Researcher: The target is a bacterial Knr4/Smi1-like domain-containing protein.

Target sequence: MRHDPFRIPTDAEIDAAEQRLGMDFPPAYRAFLKGGSDVANASFEPAVVLPGSADLDLIDIATAAWKHQGVPRDLLPFIEDNGDYFCLNARGQVLYWSRQGPPQPRWSSLKVWHEQVCLATG

Starting minibinder: SEVERLRRLFELYSGMPDPFFPMKALMRVAKRAYRAYAREVEEKGLEKDPEVQRIIRRYIDLLDKIRLKVKALRRERKAQ

Folding the sequences together gives this model.
Amino acid sequence: MRHDPFRIPTDAEIDAAEQRLGMDFPPAYRAFLKGGSDVANASFEPAVVLPGSADLDLIDIATAAWKHQGVPRDLLPFIEDNGDYFCLNARGQVLYWSRQGPPQPRWSSLKVWHEQVCLATG
Amino acid sequence: SEVERLRRLFELYSGMPDPFFPMKALMRVAKRAYRAYAREVEEKGLEKDPEVQRIIRRYIDLLDKIRLKVKALRRERKAQ
């Protein structure tokens, strides 16, 4: 049971992830995690904060993004997409990080991102 | 059982010519089914029941298979 990447994390598990990453999660991201890290239509595979989550482990995804893909440490890479990343900034805005160009915030919030990226692509 | 029904759908969808959208739908349905089952187990205090533990393991194993399949299919579509 403790190595179940599909359950809902506790607040303590989210707090532990914040401490390990050295950052405070935006409130919308905490709500996203408490909702089960689900996106419409299973459009992407969001990272989870649950121990034993293999390739979904947020700590591993963020560490790889920061160390190996040049993602700035003040961005939270919460979805890995084949070597690219959807990232959250401290203001809760979402951007898409790729090796092909400098990223700009493209979505004002997780809600807008979900509507335009996950729901629209259906 | 529900987990066996979902496993059969996984096998069925895996054999389709274009399984991406059906497999994504299955991921959502299976995750929801698992979470409902896990919630009921907790509410009834059945966490230590060996049959319950076996069913939970089957759900987790199935969900992991579906997830990896969706990930592989998404990589194929992005590469095109």
């Amino acid at each position: 049971m403790r190595h179940d990447p599909f359950r809902i994390p506790t607040d303590a598990e989210i707090d532990a992830a914040e401490q390990r990453l050295g950052m405070d999660f935006p409130p919308a991201y905490r709500a996203f995690l408490k909702g089960g890290s689900d996106v419409a239509n299973a459009s992407f595979e969001p990272a989870v904060v649950l121990p034993g989550s293999a390739d979904l482990d947020l700590i591993d995804i963020a560490t790889a993004a920061w160390k190996h893909q040049g993602v700035p440490r003040d961005l939270l890479p919460f979805i890995e997409d084949n070597g690219d990343y959807f990232c959250l900034n401290a203001r809760g805005q979402v951007l898409y990080w790729s090796r092909q160009g400098p990223p700009q915030p493209r979505w004002s919030s997780l809600k807008v991102w979900h509507e335009q990226v996950c729901l629209a692509t259906g | 059982s529900e987990v066996e029904r979902l496993r059969r759908l996984f096998e069925l969808y895996s054999g389709m010519p274009d399984p991406f959208f059906p497999m994504k739908a299955l991921m959502r349905v299976a995750k929801r089914a698992y979470r409902a089952y896990a919630r009921e187990v907790e509410e009834k205090g059945l966490e230590k029941d060996p049959e319950v533990q076996r069913i939970i393991r089957r759900y987790i194993d199935l969900l992991d298979k579906i997830r990896l399949k969706v990930k592989a299919l998404r990589r194929e579509r992005k590469a095109q």

Modeller: Every structure and binding verdict here comes from computation, not experiment.

Researcher: The first step is K31L. On the binder's second helix, K31 forms a salt bridge with target D38. What happens?

Modeller: The variant scores far above the start and becomes the running best. L31 lies against target F6, D38 and N41. Binder K24 trades target N41 for S43 and G122, while binder R67 loses its salt bridge to target E45. Covering the F6 ring with a nonpolar side chain is probably worth more than the old charge pair.

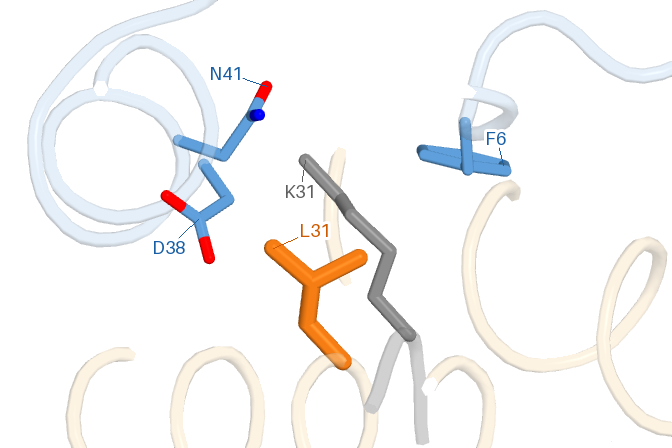
K31L beside target F6, D38 and N41, with the old side chain gray, the new one orange and target residues blue. Here and below, any dashes link polar atoms that lie close in one sampled model; the discussion ignores those that don't recur across predictions.

Researcher: What about I60T? On the binder's third helix, I60 touches target D4 and F6.

Modeller: That is predicted to weaken binding, so I60 stays. Threonine reaches the same residues but, being smaller and more polar, probably covers F6 less well.

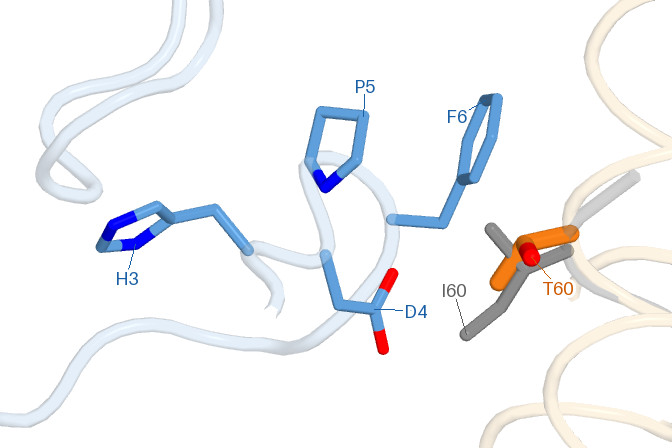
I60T with target H3, D4, P5 and F6.

Researcher: Next is L31N+L68K. Binder L31 meets target F6, D38 and N41, while L68, on the third helix, just grazes target D55.

Modeller: The pair scores far below the running best and is dropped. N31 has no stable target contact, K68 only brushes target E45, and binder F21 and K24 lose target G122. Lost nonpolar contact at 31 is a plausible cause, but this step cannot separate the edits.

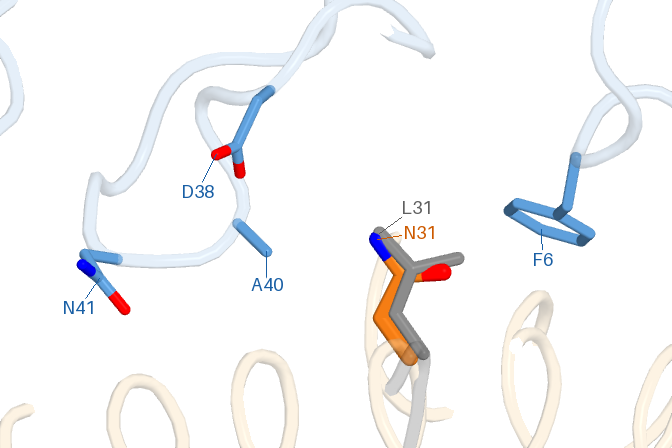
L31N with target F6, D38, A40 and N41.

Researcher: And L31N alone, replacing that same leucine against target F6, D38 and N41?

Modeller: By the model, it is also far less likely to bind, so L31 stays. Asparagine hardly reaches F6, and the binder shifts: its R28 meets target A40, while its K24 and M27 lose target G122 and A42, respectively. This edit is enough for a large drop, which suggests that the site needs leucine's nonpolar surface.

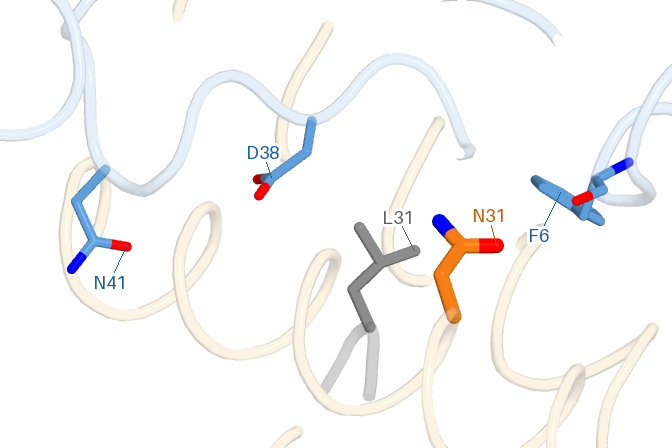
L31N with target F6, D38 and N41.

Researcher: How does R35W+L63I fare? Binder R35 hydrogen-bonds to the backbone of target F6, touches target I8 and forms a salt bridge with target D38. Binder L63 rests against F6.

Modeller: It is predicted to be very harmful, and neither edit is kept. The model cannot place the binder reliably, so there are no new contacts to interpret. Tryptophan may be a poor substitute for arginine's charge and flexible reach, though the blame could be shared.

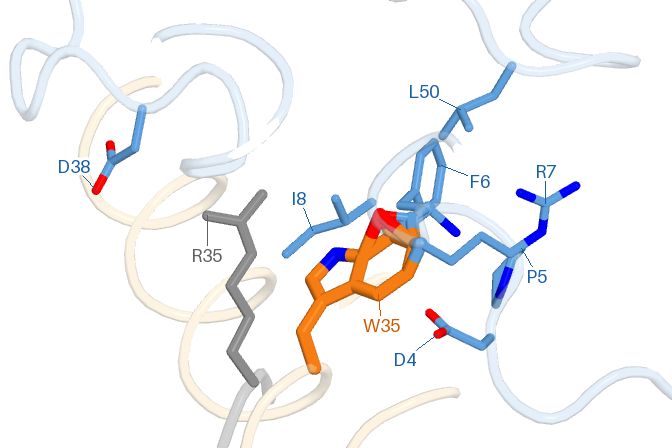
R35W amid target residues including F6, I8 and D38.

Researcher: Then take L63I by itself, at that contact with target F6.

Modeller: It scores below the running best, so L63 stays. Isoleucine still touches F6, but binder M27 no longer does. Branching nearer the backbone may disturb the fit around the ring. The drop is smaller than the pair's, which suggests that R35W adds harm there.

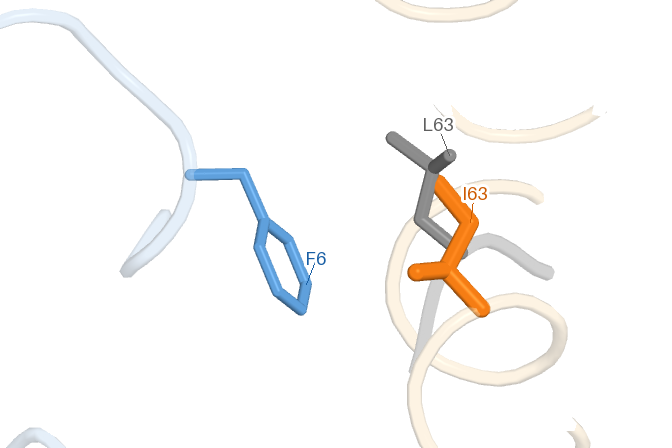
L63I beside target F6.

Researcher: What does L31F+I60E do? Both binder residues touch target F6, with L31 also on target D38 and N41, and I60 on target D4.

Modeller: Binding becomes far less likely, by the model, and the pair is discarded. No dependable arrangement of the complex emerges. Phenylalanine might crowd the site, and glutamate might be repelled by D4, but neither effect is isolated.

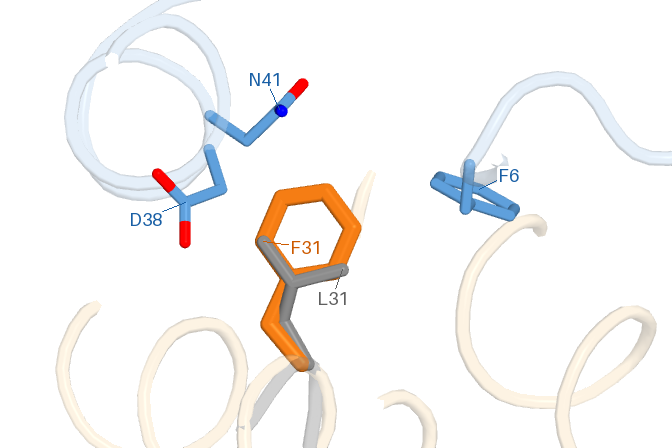
L31F, laid onto the earlier design's pose, with target F6, D38 and N41.

Researcher: And R57Y? Binder R57, on the third helix, has no consistent contact with the target.

Modeller: It scores about level with the running best, which keeps R57. Tyrosine gains a contact with target R2, but that apparently adds little.

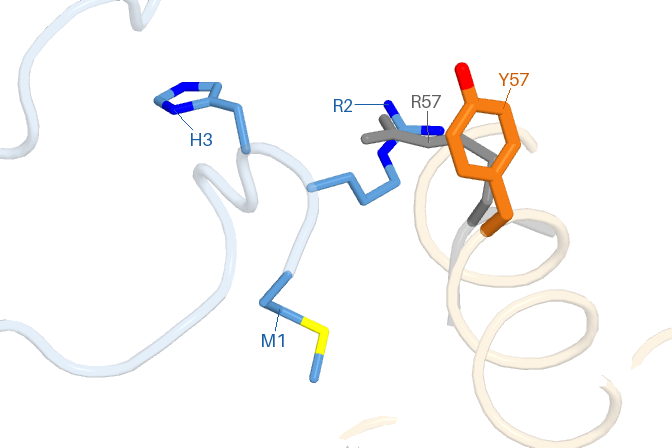
R57Y with target M1, R2 and H3.

Researcher: Next comes K24H. Binder K24 touches target A42, S43 and G122, and hydrogen-bonds to the G122 backbone.

Modeller: The model predicts weaker binding, so the edit is not kept. Histidine sits against target N41, A42 and S43 and bonds to the A42 backbone. The binder shifts: its R28 gains a bond to the backbone of target A40, but its F21 loses G122, its M27 loses A42, and its R35 loses the salt bridge to target D38. Those losses may outweigh the gains.

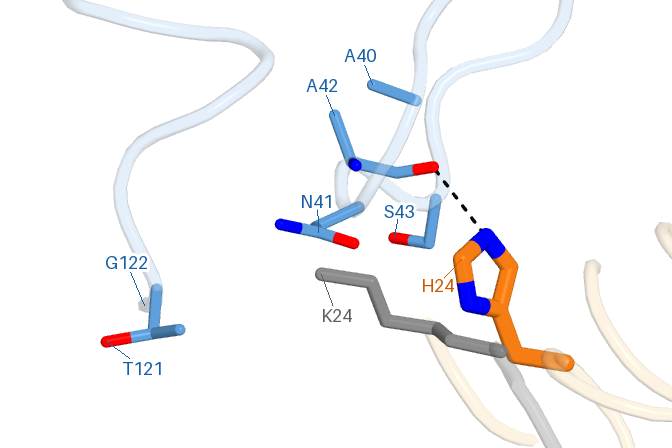
K24H with target residues including N41, A42, S43 and G122.

Researcher: What about K24Q+M27K? Binder K24 has those same contacts, and M27, a helical turn along, lies against target F6 and A42.

Modeller: Together they are predicted to strengthen binding, and they join K31L in the running best. Q24 hydrogen-bonds to the backbone of target N41. K27 bonds to the A42 backbone and forms a salt bridge with target E45. Binder F20 and V70 now reach target S43, and binder R28 meets target A40, though some contacts go, including binder R35's salt bridge to target D38. The new side chains seem to suit this exposed backbone and nearby acid, but neither can be credited alone.

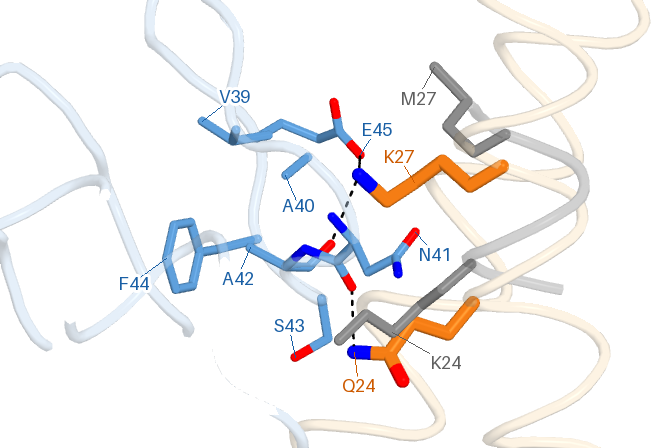
K24Q+M27K along target residues V39 to E45.

Researcher: How about R35N? Binder R35 now hydrogen-bonds to the target backbone at F6 and G36.

Modeller: That falls far below the running best, so R35 stays. Asparagine makes only glancing contact with F6. Although it can donate hydrogen bonds, it is probably too short to reach those backbone groups.

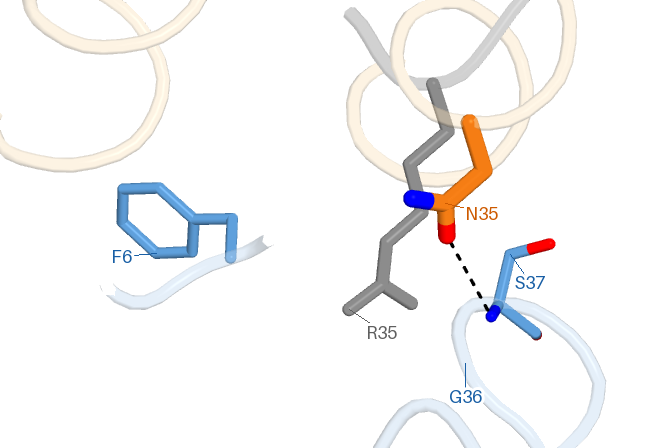
R35N with target F6, G36 and S37.

Researcher: And R35F+K71R? Binder R35 makes those backbone bonds, while binder K71 forms a salt bridge with target E80 and hydrogen-bonds to target N82.

Modeller: Predicted binding is much weaker, and both edits are dropped. The binder's placement is too uncertain for contacts to be read. Phenylalanine cannot make arginine's side-chain hydrogen bonds, which fits the other results at 35, but K71R's share is unknown.

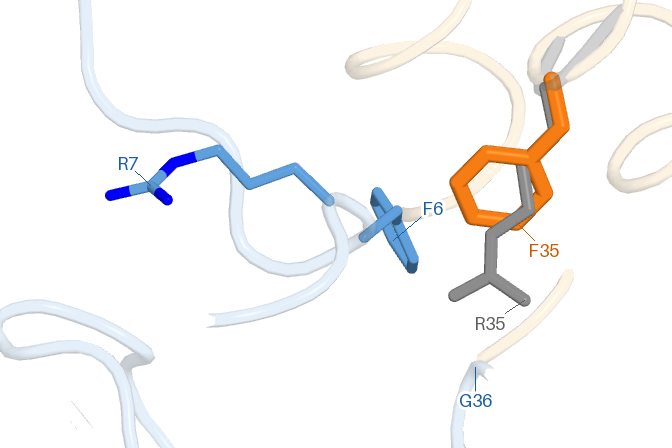
R35F, laid onto the earlier design's pose, with target F6, R7 and G36.

Researcher: What happens with L68S? Binder L68 only grazes target D55.

Modeller: It is predicted to be very harmful, so L68 stays. Serine makes no lasting target contact, but the contacts do not explain so large a drop. Leucine might support the binder's own helix, a shape that serine favors less.

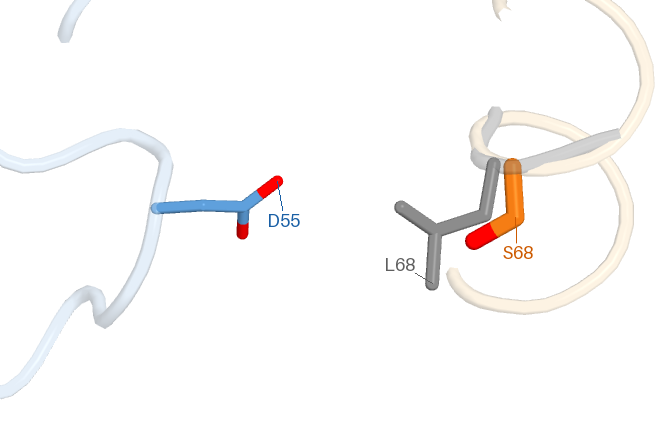
L68S beside target D55.

Researcher: Next is Y34H+R57D. Binder Y34 hydrogen-bonds to target D4 and touches target F6. Binder R57 now lies against target R2, another positive charge.

Modeller: The pair is predicted to be harmless but no help, and the running best is unchanged. H34 keeps the D4 bond but loses F6, as does binder L31. D57 scarcely meets R2. Keeping the bond may be enough, or relief of charge repulsion may offset a loss.

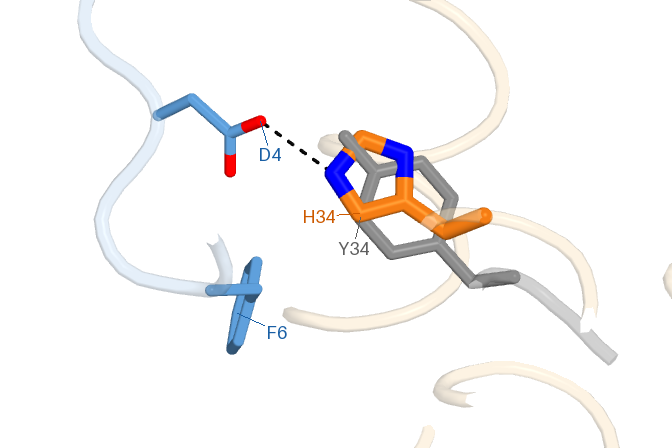
Y34H with target D4 and F6.

Researcher: What of R67F+L68Y? Binder R67 lies along target F6, E45 and L56 and forms a salt bridge with target D55, which binder L68 brushes.

Modeller: This variant scores far below the running best and is set aside. F67 keeps F6 and L56 but loses E45 and the salt bridge, while Y68 still only skims D55. Removing a positive charge from this acidic patch may be costly, but L68S shows that position 68 is sensitive too.

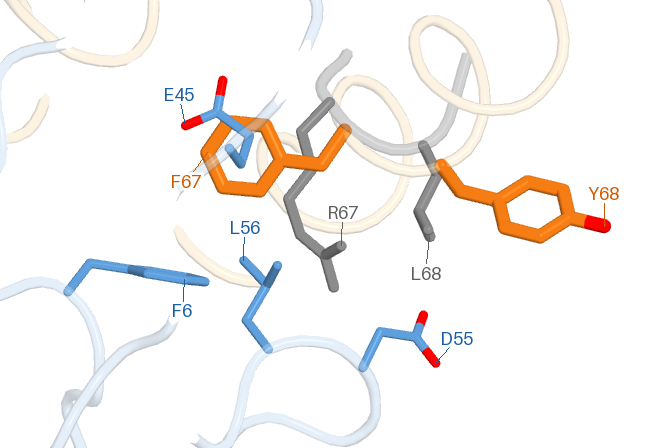
R67F+L68Y with target F6, E45, D55 and L56.

Researcher: And R74E? Binder R74 hydrogen-bonds to target S43 and forms a salt bridge with target D81.

Modeller: The design is far less likely to bind, by the model, so R74 stays. Glutamate still touches S43 but makes neither bond. Among other changes, binder K27 loses its bond to target A42 and binder R67 leaves target F6, though binder K71 gains a salt bridge with target D55. A negative charge probably sits poorly near D81.

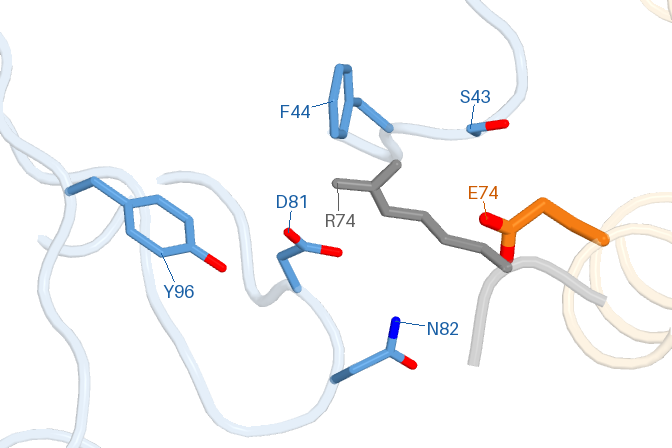
R74E with target S43, F44, D81, N82 and Y96.

Researcher: How does K27Y+R57D do? Binder K27 bonds to the backbone of target A42 and pairs with target E45, and binder R57 sits against target R2.

Modeller: It scores below the running best and is not carried forward. Y27 touches target F6 in place of lysine's partners, and D57 forms a salt bridge with R2. Binder K71 also switches from target E80 to D55. Since R57D appears in a harmless pair earlier, losing K27's polar contacts is the likelier cause, though that is not isolated.

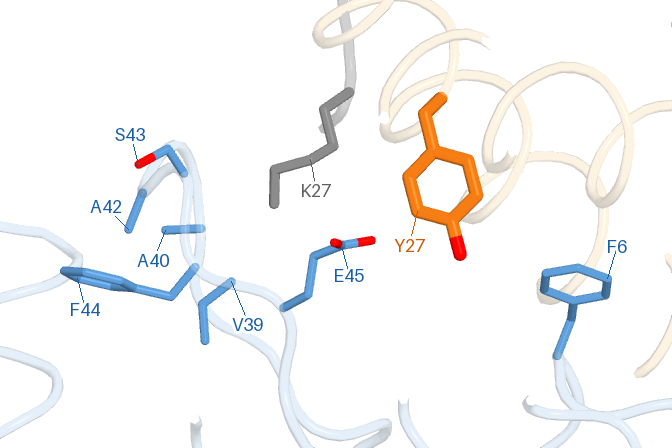
K27Y with target residues including F6, A42 and E45.

Researcher: What about I60Q? Binder I60 still rests against target D4 and F6.

Modeller: The edit is predicted to weaken binding greatly, so I60 stays. Glutamine keeps F6 but loses D4. As with threonine, a polar side chain seems a poor replacement for isoleucine beside the ring.

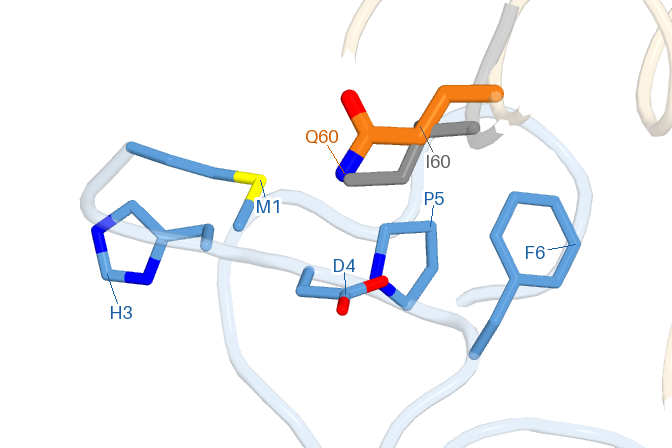
I60Q with target M1, H3, D4, P5 and F6.

Researcher: Which design is best overall?

Modeller: The one carrying K24Q+M27K+K31L. It scores far above the start, and its interface is predicted with confidence.

Its sequence is: SEVERLRRLFELYSGMPDPFFPMQALKRVALRAYRAYAREVEEKGLEKDPEVQRIIRRYIDLLDKIRLKVKALRRERKAQ

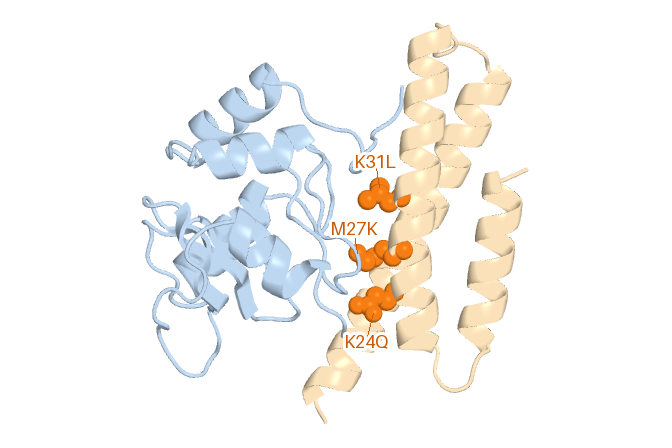
The whole final complex, with the target pale blue, the binder pale orange and the side chains that differ from the start as orange spheres.

Researcher: So what does this target want from a binder?

Modeller: The predictions favor nonpolar side chains around target F6: leucine at binder positions 31 and 63, and isoleucine at 60. Beside that cluster, they favor hydrogen-bond donors that reach the target's backbone, with binder R35 meeting F6 and G36, and binder Q24 and K27, supported as a pair, meeting N41 and A42. Binder Y34 bonds to target D4, and histidine there is tolerated alongside R57D.

They also favor positive charges facing the target's acids. Binder R74 against target D81 has the most direct support. Binder K27, R67 and K71 pair with target E45, D55 and E80, respectively, and binder K78, which no step varies, reaches target D81 and D84.

Binder position 57 appears tolerant, while L68 is worth keeping despite its faint contact. The predictions argue against polar residues at 31 or 60, isoleucine at 63, histidine at 24, a short or aromatic replacement for R35, and a negative charge at 74.